The target is a STAS-like domain-containing protein from Pseudomonadota.

Target sequence: MKTISIANNFTKYPGGRYRKHGKGSGEEFRDVWLIPALQNNEQLTIELDGTAGYSSSFLEEAFGGLVRKGFKKDLVHRLIKFKANGPFRAYETMIWNYVDASPTETLRQS

The starting design is a helical minibinder of 82 residues: SEFDPAAEARALGRLPPAVLARIVEHSIEVVMREATLEEKRAYLRILRGDLRQLEARVRDPAKKRMARRLIRRVSRHLRALQ

A model of the two together, with the target as the first chain:
Amino acid sequence: MKTISIANNFTKYPGGRYRKHGKGSGEEFRDVWLIPALQNNEQLTIELDGTAGYSSSFLEEAFGGLVRKGFKKDLVHRLIKFKANGPFRAYETMIWNYVDASPTETLRQS
Amino acid sequence: SEFDPAAEARALGRLPPAVLARIVEHSIEVVMREATLEEKRAYLRILRGDLRQLEARVRDPAKKRMARRLIRRVSRHLRALQ
Repeated sequence: MKTISIANNFTKYPGGRYRKHGKGSGEEFRDVWLIPALQNNEQLTIELDGTAGYSSSFLEEAFGGLVRKGFKKDLVHRLIKFKANGPFRAYETMIWNYVDASPTETLRQS
Repeated sequence: SEFDPAAEARALGRLPPAVLARIVEHSIEVVMREATLEEKRAYLRILRGDLRQLEARVRDPAKKRMARRLIRRVSRHLRALQ
């Protein structure tokens, strides 16, 4: 089990959706931190406190993007946990809404 | 594809007013303490734009009043950075 702080290990100023829009993007966080943990079947606790905040685009790309990349929703729920205090708990709720609402990737050859 | 002010306004509009206020106050605190001058200006201008979109779209008078209050606070900080 591993705990990461977005503020301390990634950025205090999370950006927008994609790398091409600047540093600290949801795409970057997903690809560098989340996908490797899921691929290794590692449980990951994500500390949300300490940043300036999160855009909806950041959260949707980082976490909804896991489902679009083919990770099952129940796997994401099992392996990803959050730490958040006070008003930042609203971000945890938003994240799970994005994961649960994300369309499961449908393979044309399936 | 990139930052979308209307989408951010809708997300902010779902928050209870007290939660919105605490998040915005926290954002200002972090940015003012640690960001460079240019990062402060850029972040606060975006935040103010999001709050202006929220104020324009929300119908609830309490949320509208809260948005206006937060816009004034962000604007005060931006003026101090001139």

The site combines two target loops, around Tyr13 and Ala52, with helical surfaces around Ser56 and from Pro87 onward. All structures and binding changes here come from computational prediction, not measurement. Each design makes one replacement in the parent, the best binder so far.

## Design 1: Glu2Pro

Binder Glu2, in the opening loop, has no lasting contact with the target. The Glu2Pro variant is predicted to bind far more strongly than the starting design and becomes the parent.

Pro2 only grazes target Arg68, but binder Glu8 gains hydrogen bonds to target Ser57 and Tyr98, while approaching the like-charged Glu60. Proline may help indirectly by stiffening the loop.

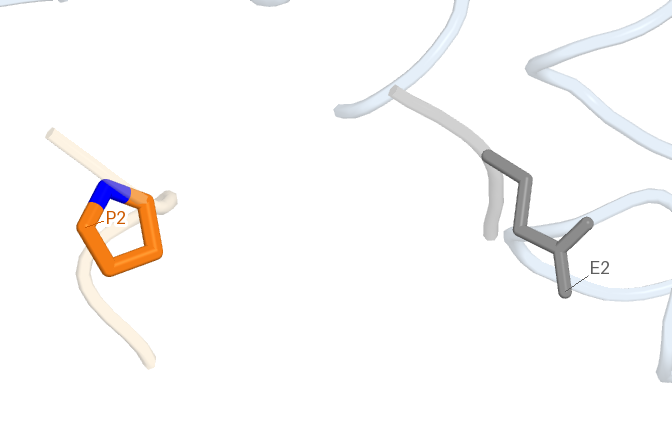
Glu2Pro, with the old binder overlaid on the new pose; close-ups show the old side chain in gray, the new in orange and target residues in blue, though none is near enough here. These views use one predicted model apiece and draw its polar contacts as dashes; a bond that most other predictions lack is treated as absent in the text.

## Design 2: Ala35Ser

Binder Ala35, in the loop after helix 2, rests against target Tyr13. For Ala35Ser, predicted affinity declines sharply.

No reliable pose emerges, so the reason is uncertain; a hydroxyl may be unwelcome against the aromatic ring.

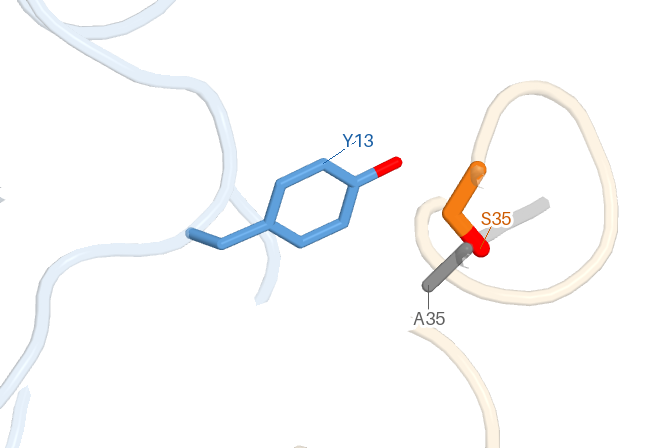
Ala35Ser beside target Tyr13.

## Design 3: Glu39Arg

Binder Glu39, in helix 3, also lies against target Tyr13. The Glu39Arg replacement greatly decreases computed affinity.

The binder cannot be placed with confidence. Either the longer side chain or the reversed charge could be responsible.

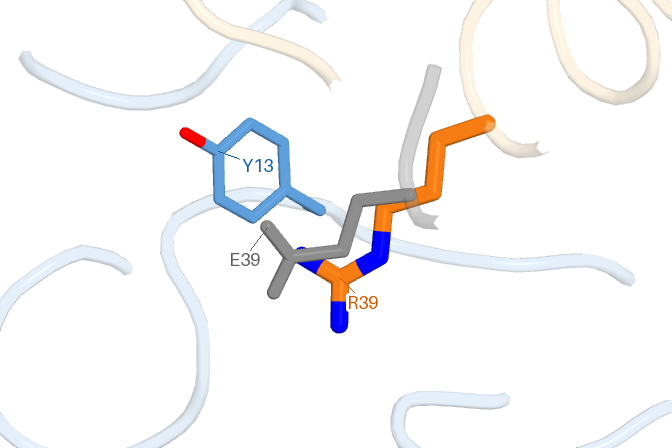
Glu39Arg beside target Tyr13.

## Design 4: Glu8Asn

Binder Glu8, in helix 1, forms a salt bridge with target Arg17 and hydrogen bonds with Ser56, Ser57 and, through its backbone, Tyr98. When Glu8Asn is introduced, the modelled complex is much weaker.

Asn8 touches target Ser56 and hydrogen bonds to Tyr98, but the salt bridge and serine bonds disappear. A shorter, neutral side chain probably cannot sustain this network.

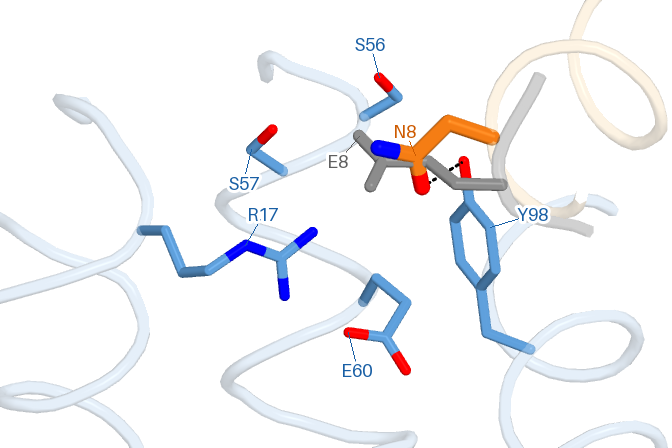
Glu8Asn with target Arg17, Ser56, Ser57, Glu60 and Tyr98.

## Design 5: Ile46Leu

Binder Ile46, in helix 3, sits against target Gly15. The Ile46Leu variant is predicted to bind more strongly than the parent, and the replacement is carried forward alongside Glu2Pro.

Leu46 covers both target Gly15 and Gly16. Glycines leave the backbone exposed, and leucine, branching farther out, may fit it better. Elsewhere, binder His26 gains contact with target Ala52, while binder Ile23 leaves target Pro87 and binder Glu8 loses a hydrogen bond to target Ser57.

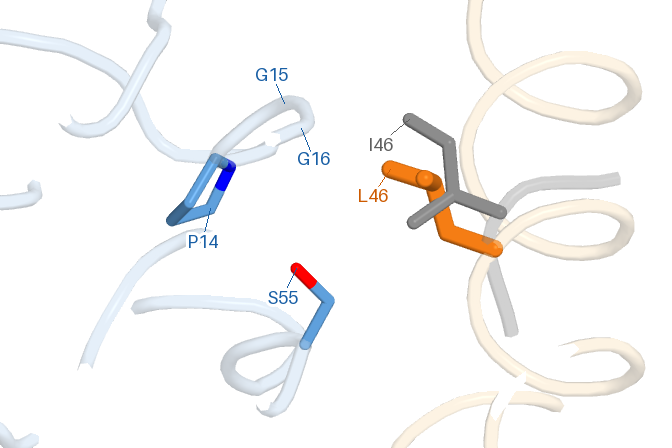
Ile46Leu with target Pro14, Gly15, Gly16 and Ser55.

## Design 6: Phe3Pro

Binder Phe3, in the opening loop, leans on target Arg17 and Glu60. For Phe3Pro, predicted affinity holds about steady, and the parent is retained.

Pro3 keeps the Arg17 contact, suggesting that an aromatic ring is dispensable. Binder Ile23 regains target Pro87, while binder His26 loses its hydrogen bond to target Thr51.

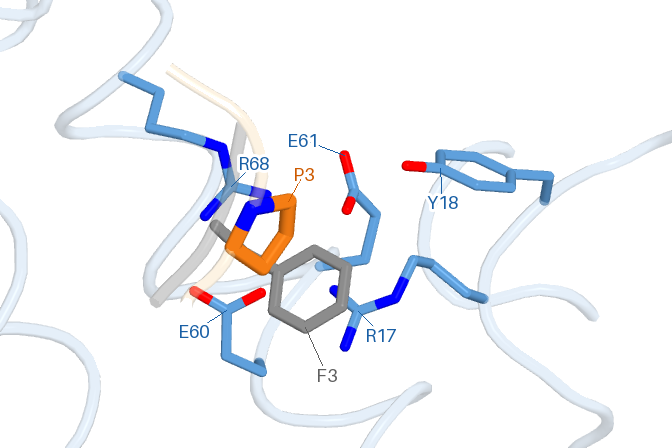
Phe3Pro with target Arg17, Tyr18, Glu60, Glu61 and Arg68.

## Design 7: Glu8Ile

Binder Glu8 still pairs with target Arg17 and hydrogen bonds to Ser56 and the Ser57 backbone. The Glu8Ile replacement decreases computed affinity.

Ile8 touches only target Ser56, and binder His26 loses its hold on target Thr51 and Ala52. As with asparagine, losing the carboxylate's bonds likely outweighs any relief from repulsion by target Glu60.

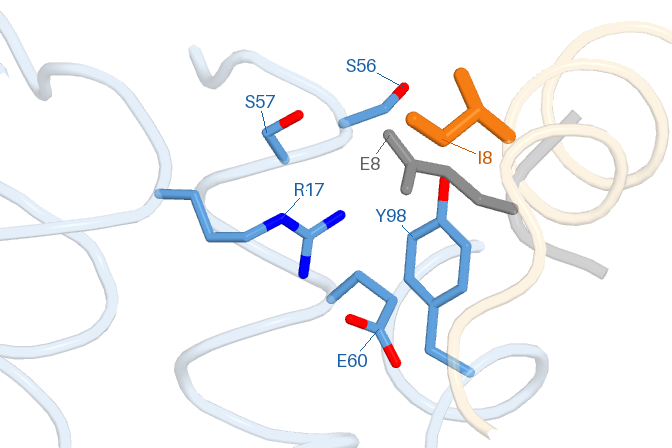
Glu8Ile with target Arg17, Ser56, Ser57, Glu60 and Tyr98.

## Design 8: Lys40Arg

Binder Lys40, in helix 3, makes no consistent target contact. With Lys40Arg, the modelled complex is about as tight as before, so the parent stays.

Arg40 does not engage the target either, and keeping the same charge outside the interface probably changes little.

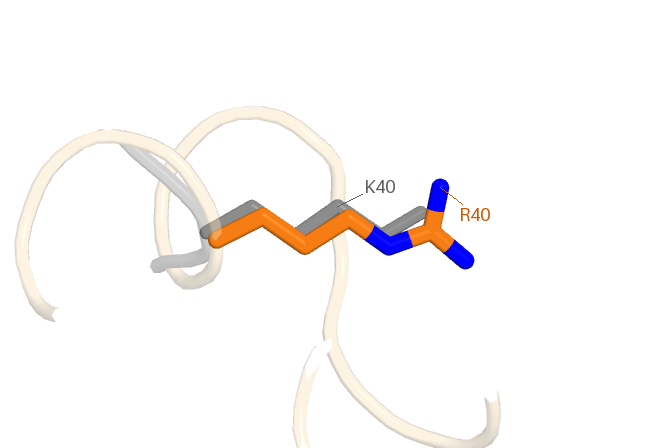
Lys40Arg, with no target residue near enough to draw.

## Design 9: Glu34Val

Binder Glu34, at the end of helix 2, only brushes target Tyr13. The Glu34Val variant is expected to bind far less strongly than the parent.

Val34 settles against Tyr13, but that target residue loses its contact with binder Val31 and its hydrogen bond to the binder's Ala35 backbone. Binder His26 also parts from target Ala52. The new contact seems to displace more useful ones.

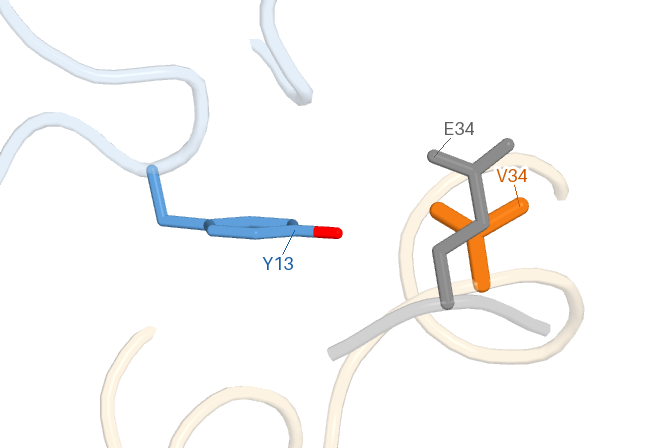
Glu34Val beside target Tyr13.

## Design 10: Leu15Glu

Binder Leu15, in the loop after helix 1, nestles against target Met94. For Leu15Glu, predicted affinity falls steeply.

There is no dependable pose to inspect, but pressing a charge against nonpolar methionine is plausibly costly.

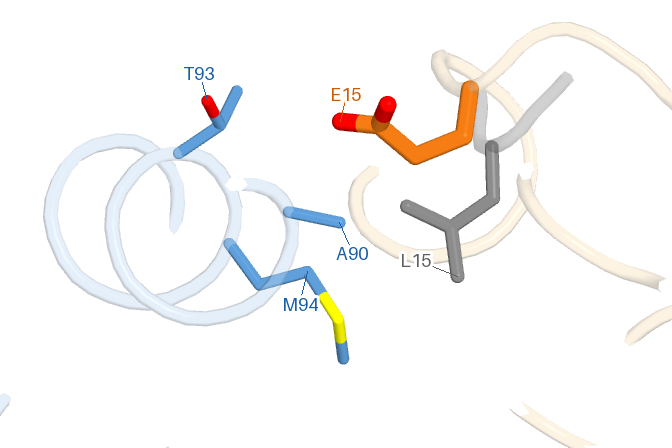
Leu15Glu with target Ala90, Thr93 and Met94.

## Design 11: His26Arg

Binder His26, in helix 2, hydrogen bonds to the target's Thr51 backbone and touches Ala52 and Phe88. The His26Arg replacement greatly lowers computed affinity.

Arg26 lies along target Pro87 and Phe88 without that hydrogen bond. The binder shifts and, despite some new contacts, its Glu8 loses the salt bridge to target Arg17. The compact histidine ring may hold an alignment that arginine cannot.

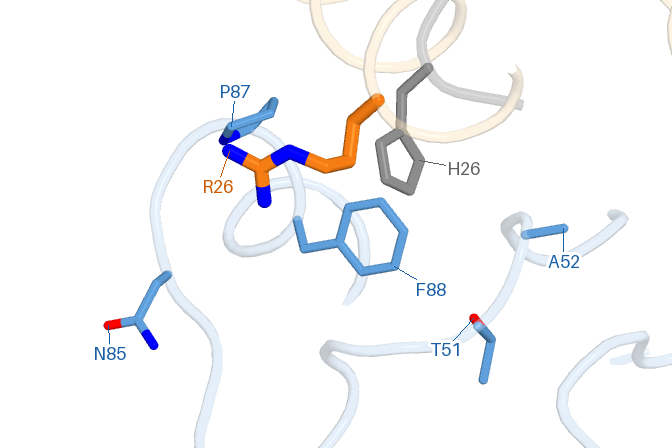
His26Arg with target Thr51, Ala52, Asn85, Pro87 and Phe88.

## Design 12: Ser27Asn

Binder Ser27, in helix 2, hydrogen bonds to the backbone of target Ala52. When Ser27Asn is introduced, the predicted complex is far weaker.

Its geometry is too uncertain to read. Asparagine can also form hydrogen bonds, so its greater size may be the problem.

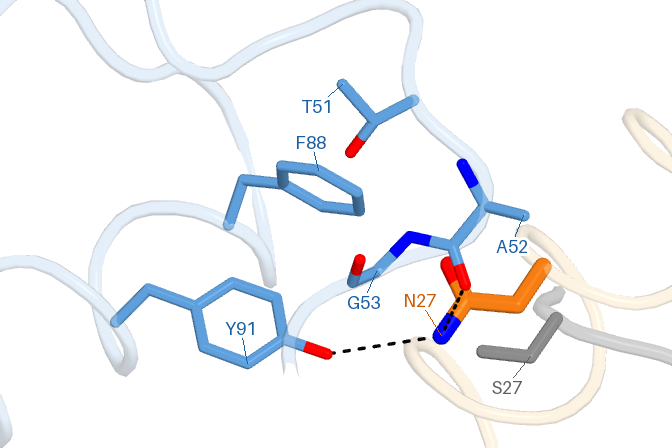
Ser27Asn with target Thr51, Ala52, Gly53, Phe88 and Tyr91.

## Design 13: Leu15Phe

Binder Leu15, the loop residue against target Met94, now becomes aromatic. The Leu15Phe variant is predicted to bind much less strongly than the parent.

No trustworthy pose results. Taken with Leu15Glu, this suggests that shape matters here as well as hydrophobicity.

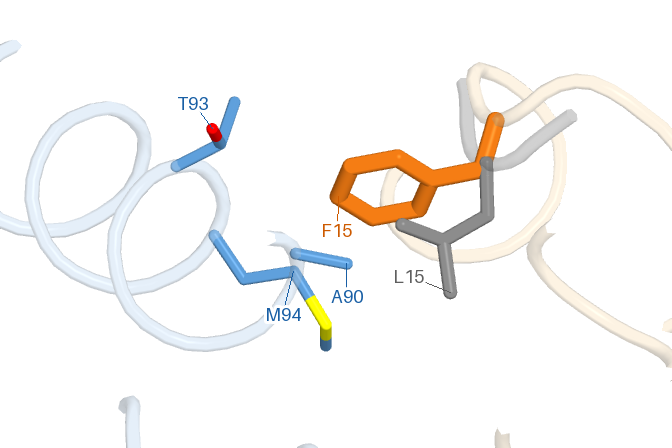
Leu15Phe with target Ala90, Thr93 and Met94.

## Design 14: Phe3His

Binder Phe3 contacts target Arg17 and Glu60 in the parent. For Phe3His, computed affinity declines sharply.

His3 finds no stable contact. The binder moves, gaining some contacts elsewhere but breaking the salt bridge between its Glu8 and target Arg17. Since proline is tolerated, position 3 may need a nonpolar surface against Arg17.

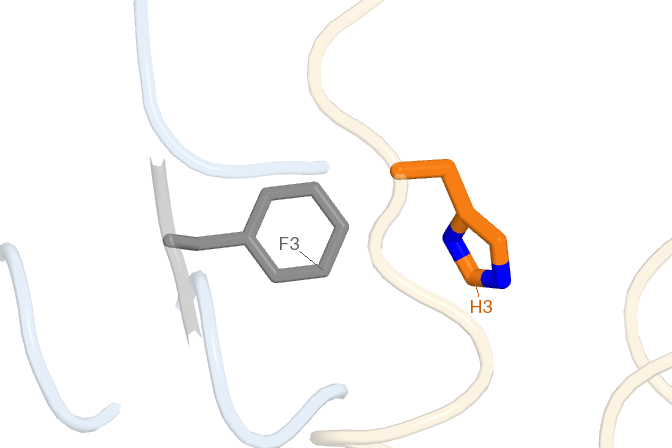
Phe3His, with the old binder overlaid on the new pose and no target residue near enough to draw.

## Design 15: Arg22Met

Binder Arg22, in helix 2, rests on target Pro87. The Arg22Met replacement leaves predicted affinity essentially unaltered and is not carried forward.

Met22 makes the same contact, which probably depends on the side chain's nonpolar length more than on charge.

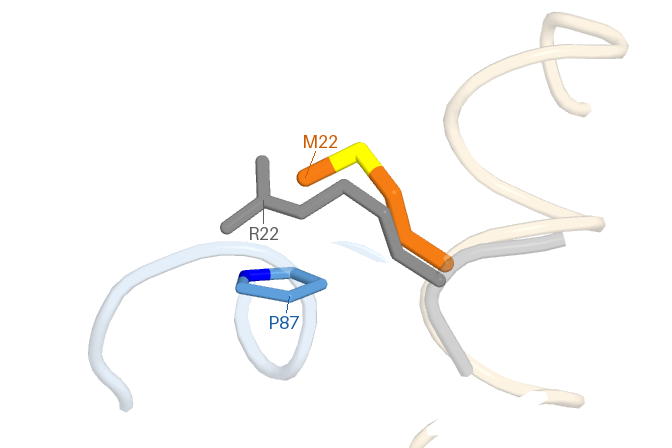
Arg22Met beside target Pro87.

## Design 16: Ser27Ile

Binder Ser27, bonded to the target's Ala52 backbone, now takes a branched, nonpolar side chain. With Ser27Ile, the modelled complex is much weaker.

Ile27 presses on target Ala52 and Gly53 without the hydrogen bond. The binder repositions, and its Phe3 and Glu8 both lose their interactions with target Arg17. As with asparagine, there seems to be too little room.

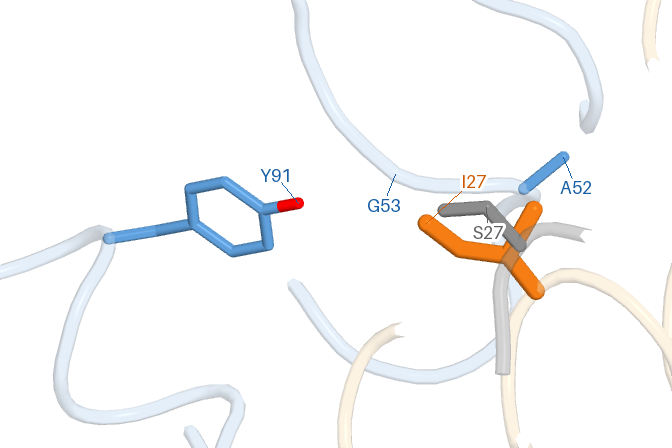
Ser27Ile with target Ala52, Gly53 and Tyr91.

## The final design

The best design overall carries Glu2Pro and Ile46Leu. It is predicted to bind far more strongly than the starting design, with a confidently modelled interface.

Final sequence: SPFDPAAEARALGRLPPAVLARIVEHSIEVVMREATLEEKRAYLRLLRGDLRQLEARVRDPAKKRMARRLIRRVSRHLRALQ

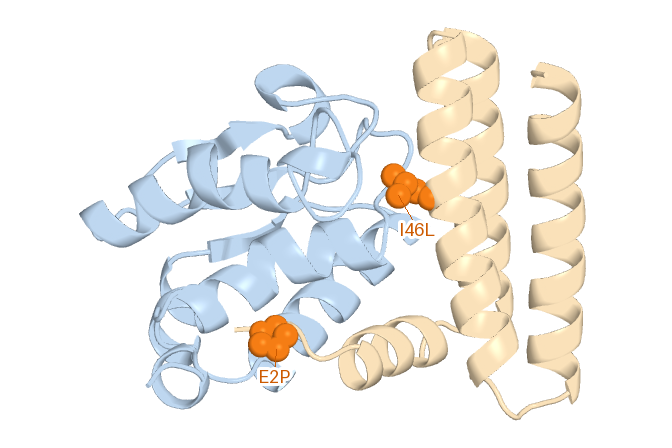
The final complex, with the target in pale blue, the binder in pale orange and the replaced side chains, Pro2 and Leu46, as orange spheres.

## What this target wants

The predictions favor glutamate at binder position 8, linking target Arg17 to Ser56 and Ser57, and a nonpolar ring, phenylalanine or proline, at position 3. They also favor proline at position 2, perhaps for rigidity. Binder His26 and the small Ser27 supply hydrogen bonds to the target's Thr51 and Ala52 backbone. Leucine is preferred at position 15, against target Met94, and at 46, over target Gly15 and Gly16. Binder Val31, Ala35 and Glu39 surround target Tyr13. Binder Tyr43 and Asp50 hydrogen bond to the target stretch from Gly53 to Ser56, though no replacement tests them.

Positions 22 and 40 tolerate the replacements tried. The predictions argue against removing the carboxylate at 8, enlarging 26 or 27, placing histidine at 3, putting a charge or an aromatic ring at 15, or disturbing positions 34, 35 and 39 around target Tyr13.